How does a small helical protein hold on to a surface where greasy side chains lie among exposed backbone groups and scattered charges? It has to cover the hydrocarbon while giving the polar atoms partners to replace the water they lose. That is the problem posed by our target, the CoA carboxyltransferase C-terminal domain of the pea chloroplast acetyl-coenzyme A carboxylase carboxyl transferase subunit alpha.

Here is the target: EAKYQKALVELYTNLTPIQRVTVARHPNRPTFLDHMYNMTEKFVELHGDREGYDDPAIAAGLGSIDGKTYMFIGHQKGRDTKENIKRNFAMPTPHGYRKALRLMEYADHHGFPIVTFIDTPGAFADLKSEQLGQGEAIAHNLRSMFALKVPVISIVIGEGGSGGALAIGCANKLLMLENSVFFVAMPEACGAILWKSNKAAPKAAERLKITASALLDLEIADGIIPEPLAGAHTDPSWMSQQIKIAINEAMDE

And here is our starting minibinder, 65 residues long: EKKAEDMTPDEIQAVIMETLLIFREIRQLKRQLDNNPGEDEEIRERLRRRLRELVPRIMRLKGML

Backbone model:
């Protein structure tokens, strides 16, 4: 028993970057909405706009933490294959980024602090038309977020991929869960292109600065939120509590 | 500009690192602007410049990969 537990600690404190990607992508890793229901009071999900666009890859709503109301916006993965297809695997369209911005502006107008939860592969669409629309939506979101006057906290709870993560990650504070990853380019794609091998993702992950500790060292991330030993999926309630604590601490600053 | 198949691993890694560092600077400038409203025009101009640099780099990386 003690030997087994010691071996587990040794394993999970020495994960490689690609092993952390595996933990971040675990099928049971708590999603944005899981955290909302675990850590907020009176969470009220808000949908789309009156013009009929409501990208399901982005979820958002108002909720309270210790009596204070926040606008929470996040990428929402599904919990099974059918839900993931419905949620486009948490890969927003340009409509999703416009939904996020509209709700951020709503929050800014009403004085609600904003917390974004990043959990997207940021996987590119194979269609060039989607790429063209995504670039403009990302640029618009980045420019518009600088006009926001309320505090903005961004938290990478799983994977923070590409421009999709950047479009809602331009925050006053950027925090990362211990096993989360943040990348401009997907390790698998980099491995395939740079070393022309489908087995090069671990090598790419080592070379790219994607882990929470690497980004903290580069001063790109402002803090790391601890996870349960074997990952957030092993104790979702405790994980949500740690996120709540980190939000309260970031707001005091 | 240069295509991904014509770039070395070091060149692509450098583009990725540049993108991350520009993102860091943009967040630093936003914090400076929020903390120092009276000194805002020079900070705003640097922010606009870095935004003009950031988005094309993101789109180039996305097109390469």
């Amino acid at each position: 028993e003690a030997k087994y537990q010691k071996a587990l600690v040794e394993l999970y404190t020495n994960l490689t970057p690609i092993q952390r990607v595996t933990v971040a992508r675990h099928p049971n890793r708590p999603t944005f909405l899981d955290h909302m229901y675990n850590m907020t009071e009176k969470f009220v999900e808000l949908h789309g706009d009156r013009e009929g666009y409501d990208d399901p890859a982005i979820a958002a709503g108002l909720g309270s933490i210790d009596g204070k109301t926040y606008m929470f916006i996040g990428h929402q993965k599904g919990r099974d294959t059918k839900e993931n297809i419905k949620r486009n695997f948490a890969m927003p369209t340009p409509h999703g980024y416009r939904k996020a911005l509209r709700l951020m502006e709503y929050a800014d107008h009403h004085g609600f602090p904003i917390v974004t939860f990043i959990d997207t592969p940021g996987a590119f669409a194979d269609l060039k038309s989607e790429q063209l629309g995504q670039g403009e939506a990302i640029a618009h979101n980045l420019r518009s977020m600088f006009a926001l006057k309320v505090p903005v906290i961004s938290i990478v709870i799983g994977e923070g991929g590409s421009g999709g993560a950047l479009a809602i990650g331009c925050a006053n504070k950027l925090l990362m869960l211990e096993n989360s990853v943040f990348f401009v380019a997907m390790p698998e794609a980099c491995g395939a292109i740079l070393w022309k091998s489908n087995k090069a993702a671990p090598k790419a992950a080592e070379r790219l600065k994607i882990t929470a500790s690497a980004l903290l060292d580069l001063e790109i991330a402002d803090g790391i939120i601890p996870e349960p030993l074997a990952g957030a999926h092993t104790d979702p309630s405790w994980m949500s509590q740690q996120i709540k604590i980190a939000i309260n601490e970031a707001m005091d600053e | 500009e240069k295509k991904a198949e014509d770039m070395t691993p070091d060149e692509i890694q450098a583009v990725i690192m540049e993108t991350l560092l520009i993102f860091r600077e943009i967040r630093q400038l936003k914090r400076q602007l929020d903390n120092n409203p009276g000194e805002d025009e020079e900070i705003r101009e640097r922010l606009r410049r870095r935004l003009r640099e950031l988005v094309p780099r993101i789109m180039r990386l996305k097109g390469m990969l």

Nothing here is measured: the structures are predicted, and each outcome comes from comparing computed interfaces.

## Variant 1: Ile12Tyr

We begin in the binder's first helix with Ile12Tyr, which is predicted to bind better than the start. Isoleucine rests against target Leu194; tyrosine keeps that contact and reaches target Cys190 too, so the larger ring probably covers this patch more fully. Farther away, binder Lys62 gains a hydrogen bond to target Ser162, while binder Met59 and Leu65 lose some packing. This becomes the current lead.

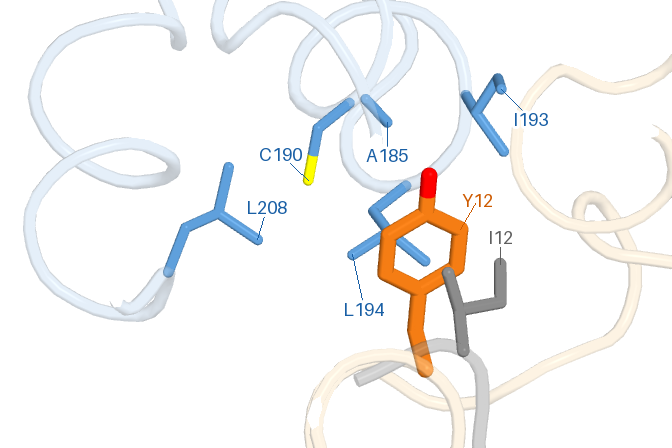
Ile12Tyr, with the old side chain gray, the new one orange, and target Ala185, Cys190, Ile193, Leu194 and Leu208 blue. The close-ups each come from a single predicted structure, whose polar contacts are dashed; the text goes by what most predictions agree on, which may be fewer bonds.

## Variant 2: Asp34Arg

Farther along that helix, Asp34Arg leaves predicted affinity about the same. Aspartate hydrogen-bonds to target Asn172, whereas arginine only grazes it. Binder Lys30 meanwhile picks up a hydrogen bond to the backbone of target Met145, which may compensate. We keep aspartate.

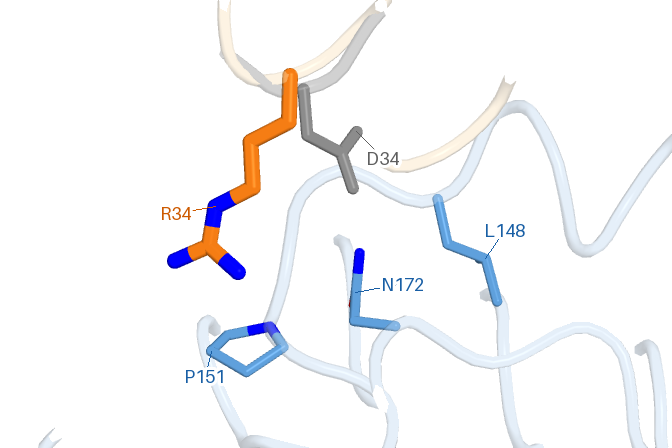
Asp34Arg beside target Leu148, Pro151 and Asn172.

## Variant 3: Glu5Val and Leu61Ile

Pair Glu5Val, in the opening loop, with Leu61Ile, in the second helix, and the calculation shows no real preference. Position 5 stays at the fringe of the interface. Ile61 settles against target Val184, but binder Ile16 loses its contact there, so this may be an even trade. Neither change is kept.

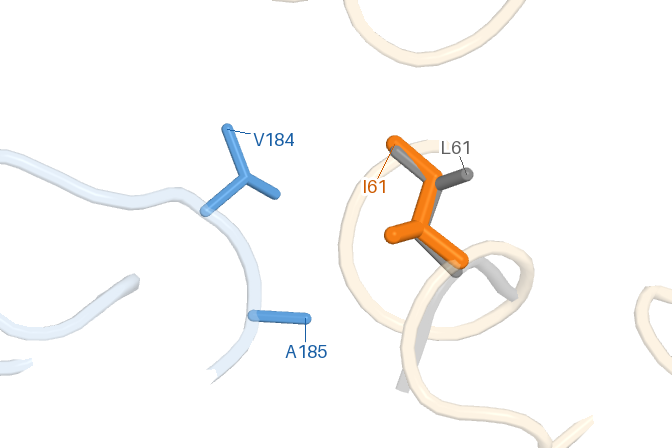
Leu61Ile near target Val184 and Ala185.

## Variant 4: Pro9Ile

Pro9Ile, at the head of the first helix, is expected to bind about as well as the current lead. Proline touches target Leu194, Trp195 and Arg207, and isoleucine retains all but Leu194. That contact seems dispensable, but with nothing gained, proline stays.

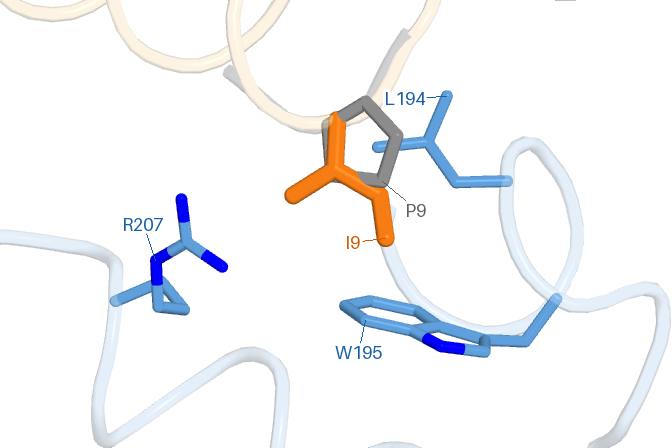
Pro9Ile with target Leu194, Trp195 and Arg207.

## Variant 5: Gln13Glu

With Gln13Glu, one turn along, predicted affinity holds steady. Glutamine hydrogen-bonds to target Arg207, including its backbone; glutamate forms a salt bridge with it instead. Some packing is lost elsewhere, and the charge pair plausibly just repays these losses. We stay with glutamine.

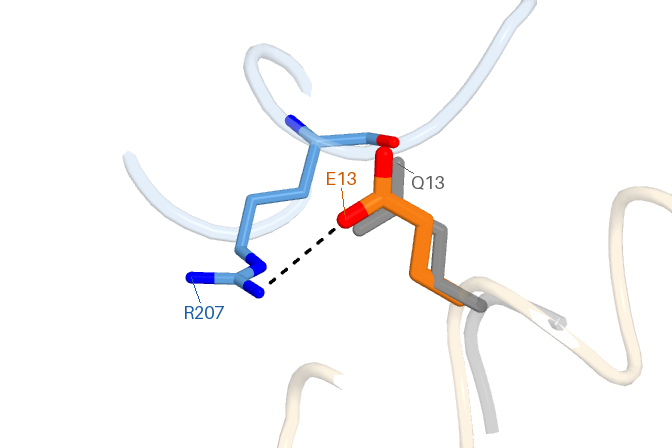
Gln13Glu next to target Arg207.

## Variant 6: Val55Phe

In the second helix, Val55Phe performs on a par with the current lead in silico. Valine lies against target Gly135 and Ala139, and the ring shifts that footprint to Ile138 and Ala139. Binder Leu29 and Leu33 now meet target Phe146, but binder Ile58 lets go of target Leu166 and Val184. The extra bulk appears merely to redistribute packing, and valine remains.

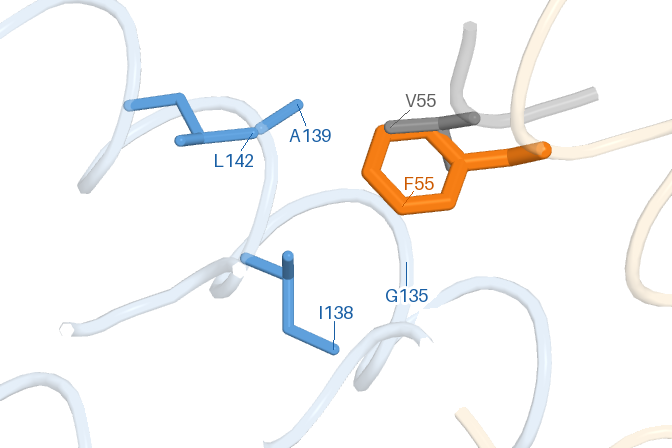
Val55Phe alongside target Gly135, Ile138, Ala139 and Leu142.

## Variant 7: Leu20Pro

Leu20Pro, midway along the first helix, is predicted to bind worse. Leucine nestles among target Phe182, Val184 and Ile220, while proline reaches only Val184. Proline also lacks the amide hydrogen a helix needs, and distortion could explain why binder Asp10 loses its salt bridge to target Arg207. We keep leucine.

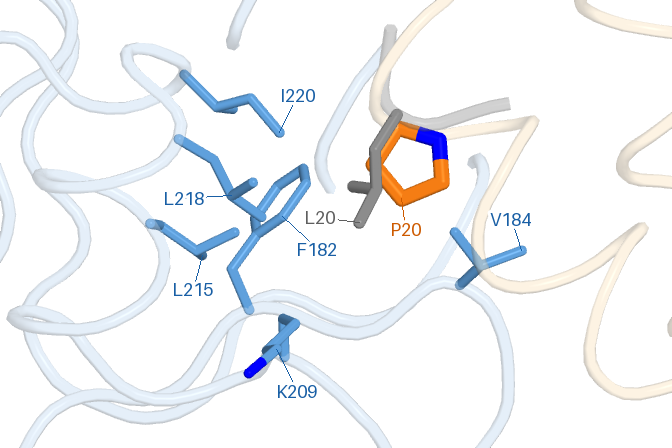
Leu20Pro amid target residues including Phe182, Val184 and Ile220.

## Variant 8: Ile16Ala

One turn earlier we have Ile16Ala, and predicted affinity rises. Isoleucine presses on target Val184 and Leu208, which alanine hardly reaches. But look at its neighbour: binder Tyr12 now contacts target Ala185 and Leu208. Although some packing disappears elsewhere, a reasonable inference is that the smaller residue gives the ring room to settle. Ala16 joins Tyr12 in the current lead.

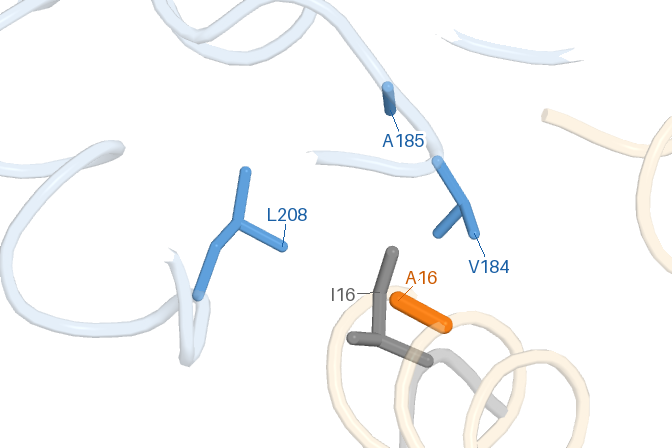
Ile16Ala with target Val184, Ala185 and Leu208.

## Variant 9: Met7His

Met7His, in the opening loop, is expected to be a far weaker binder. Both side chains only brush target Leu194, so direct contacts do not explain the size of the drop. Binder Ala4, Pro9 and Tyr12 all lose some packing, which hints that methionine helps position this end of the binder. Methionine stays.

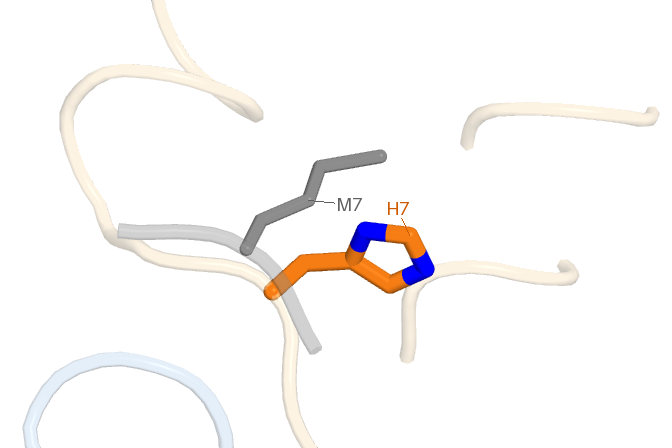
Met7His, with no target residue near enough to draw.

## Variant 10: Lys62Leu

Near the end of the second helix, Lys62Leu makes little difference to predicted binding. Lysine hydrogen-bonds to target Ser162 and leans on Gly163; leucine turns to target Leu166 instead. Hydrophobic contact apparently substitutes for polar contact, and the current lead stands.

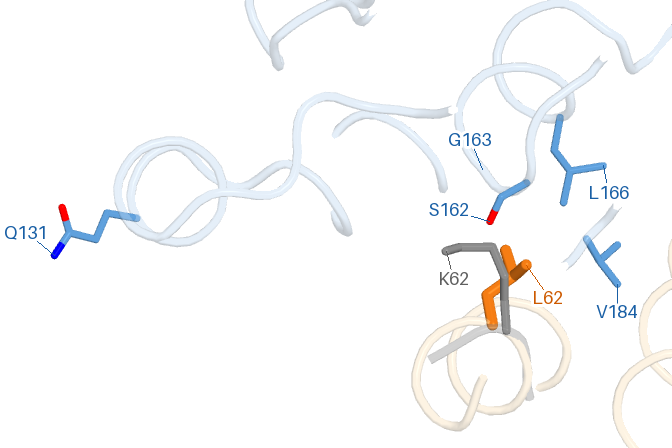
Lys62Leu among target Gln131, Ser162, Gly163, Leu166 and Val184.

## Variant 11: Leu47Lys and Leu51Gly

Also in the second helix, the combination of Leu47Lys and Leu51Gly outperforms the current lead in silico. Position 47 only skims target Phe146, before and after, and glycine gives up Leu51's packing against target Arg143 and Phe146. The gains lie elsewhere: binder Phe23 and Val55 reach target Leu142, and binder Ile26 regains target Phe146. Perhaps less bulk lets the helices seat better, but we cannot credit either change alone. Both are carried forward.

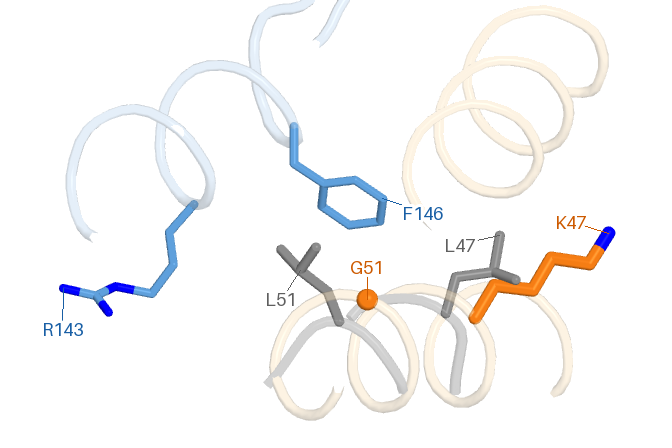
Leu47Lys and Leu51Gly near target Arg143 and Phe146.

## Variant 12: Pro9Ala

Back at the head of the first helix, Pro9Ala leaves computed affinity essentially level. Like isoleucine earlier, alanine keeps target Trp195 and Arg207 and drops Leu194. This position seems to accept nonpolar residues of quite different sizes. We retain proline.

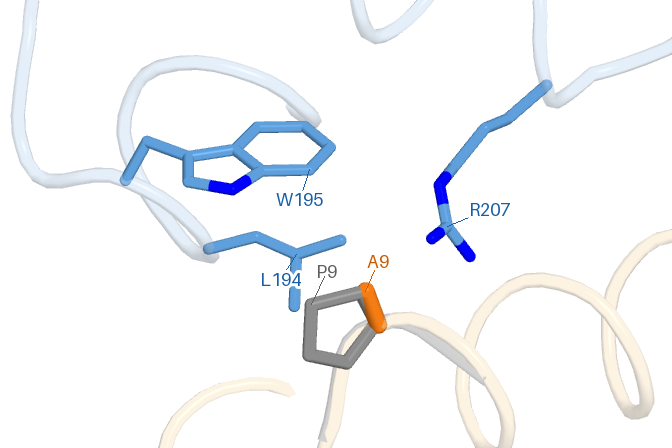
Pro9Ala beside target Leu194, Trp195 and Arg207.

## Variant 13: Lys62Leu

Lys62Leu, now alongside Lys47 and Gly51, is predicted to bind much like the current lead. Once more it trades target Ser162 and Gly163 for Leu166, and this time binder Phe23 slips off target Leu142. The lysine's hydrogen bond looks replaceable in both backgrounds, though the change is not adopted.

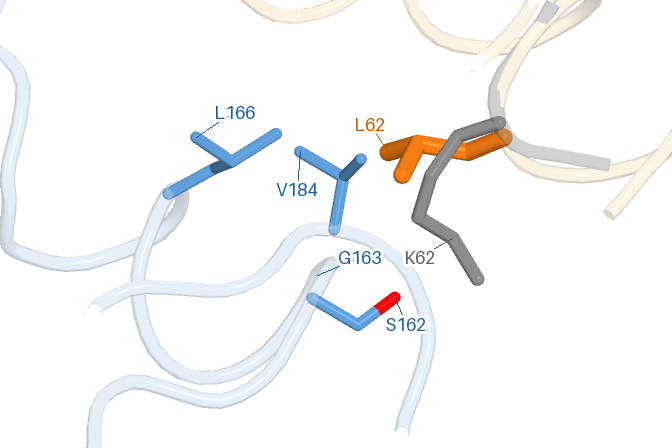
Lys62Leu with target Ser162, Gly163, Leu166 and Val184.

## Variant 14: Leu33Pro

Late in the first helix, Leu33Pro is strongly disfavored by the calculation. Leucine lies against target Phe146, whereas proline finds no lasting partner. New hydrogen bonds appear nearby, but binder Pro9, Met17 and Phe23 all lose some packing. Such distant effects suggest that proline disturbs how the whole helix sits. Leucine stays.

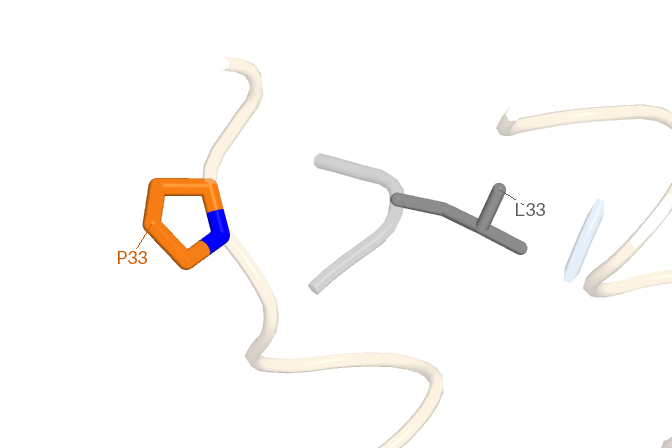
Leu33Pro, with the old binder superimposed on the new pose and no target residue close enough to show.

## Variant 15: Pro9Asn and Val55Phe

With Pro9Asn in the first helix and Val55Phe in the second, predicted affinity falls. Asparagine keeps target Leu194 and Trp195 but loses Arg207; phenylalanine keeps target Leu142 and Arg143 and exchanges Ala139 for Phe146. Binder Phe23 also loses target Leu142. A polar residue may suit position 9 poorly, or the ring may crowd this interface. Val55Phe was neutral in an earlier background, so that test cannot settle which matters here. Neither change is kept.

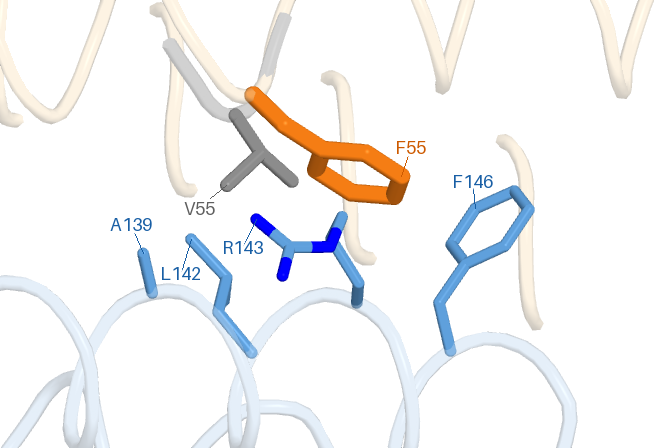
Val55Phe with target Ala139, Leu142, Arg143 and Phe146.

## What this target wants

The best design overall is variant 11, which carries Ile12Tyr, Ile16Ala, Leu47Lys and Leu51Gly. It is predicted to bind far better than the start, with a confidently modelled interface.

Here is its sequence: EKKAEDMTPDEYQAVAMETLLIFREIRQLKRQLDNNPGEDEEIRERKRRRGRELVPRIMRLKGML

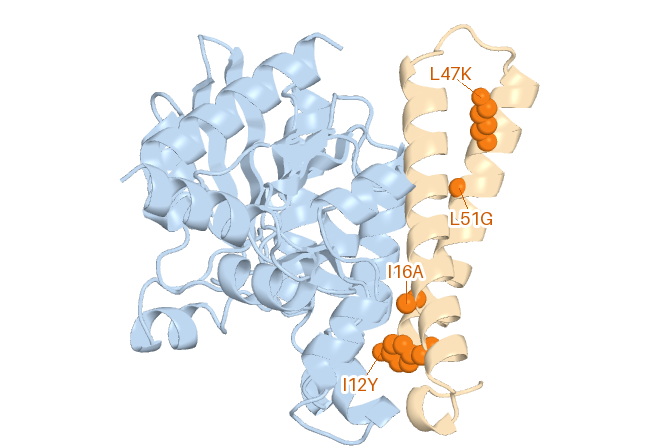
The final complex, with the target pale blue, the binder pale orange and side chains that differ from the start as orange spheres.

So what do the predictions favor? The binder's first helix carries most of the interface. At its centre, hydrophobic Leu20 and Phe23 cover a patch that includes target Leu166, Phe182, Val184 and Ile220, while binder Ile26, Leu29 and Leu33 gather around target Phe146. Polar side chains complete the fit: binder Asp10 and Gln13 engage target Arg207, binder Arg27 and Arg31 pair with target Asp222, and binder Arg24 and Lys30 hydrogen-bond to the target's backbone. Most of these positions were never varied, so their roles rest on modelled contacts alone.

The calculations also favor an aromatic ring at binder position 12 with a small neighbour at 16, and Lys47 together with Gly51, so a larger side chain is not always the better one. They tolerate isoleucine or alanine at 9, glutamate at 13, arginine at 34 and leucine at 62. They disfavor proline within the first helix at 20 or 33, Asn9 combined with Phe55, and histidine in place of Met7, a residue that scarcely meets the target at all.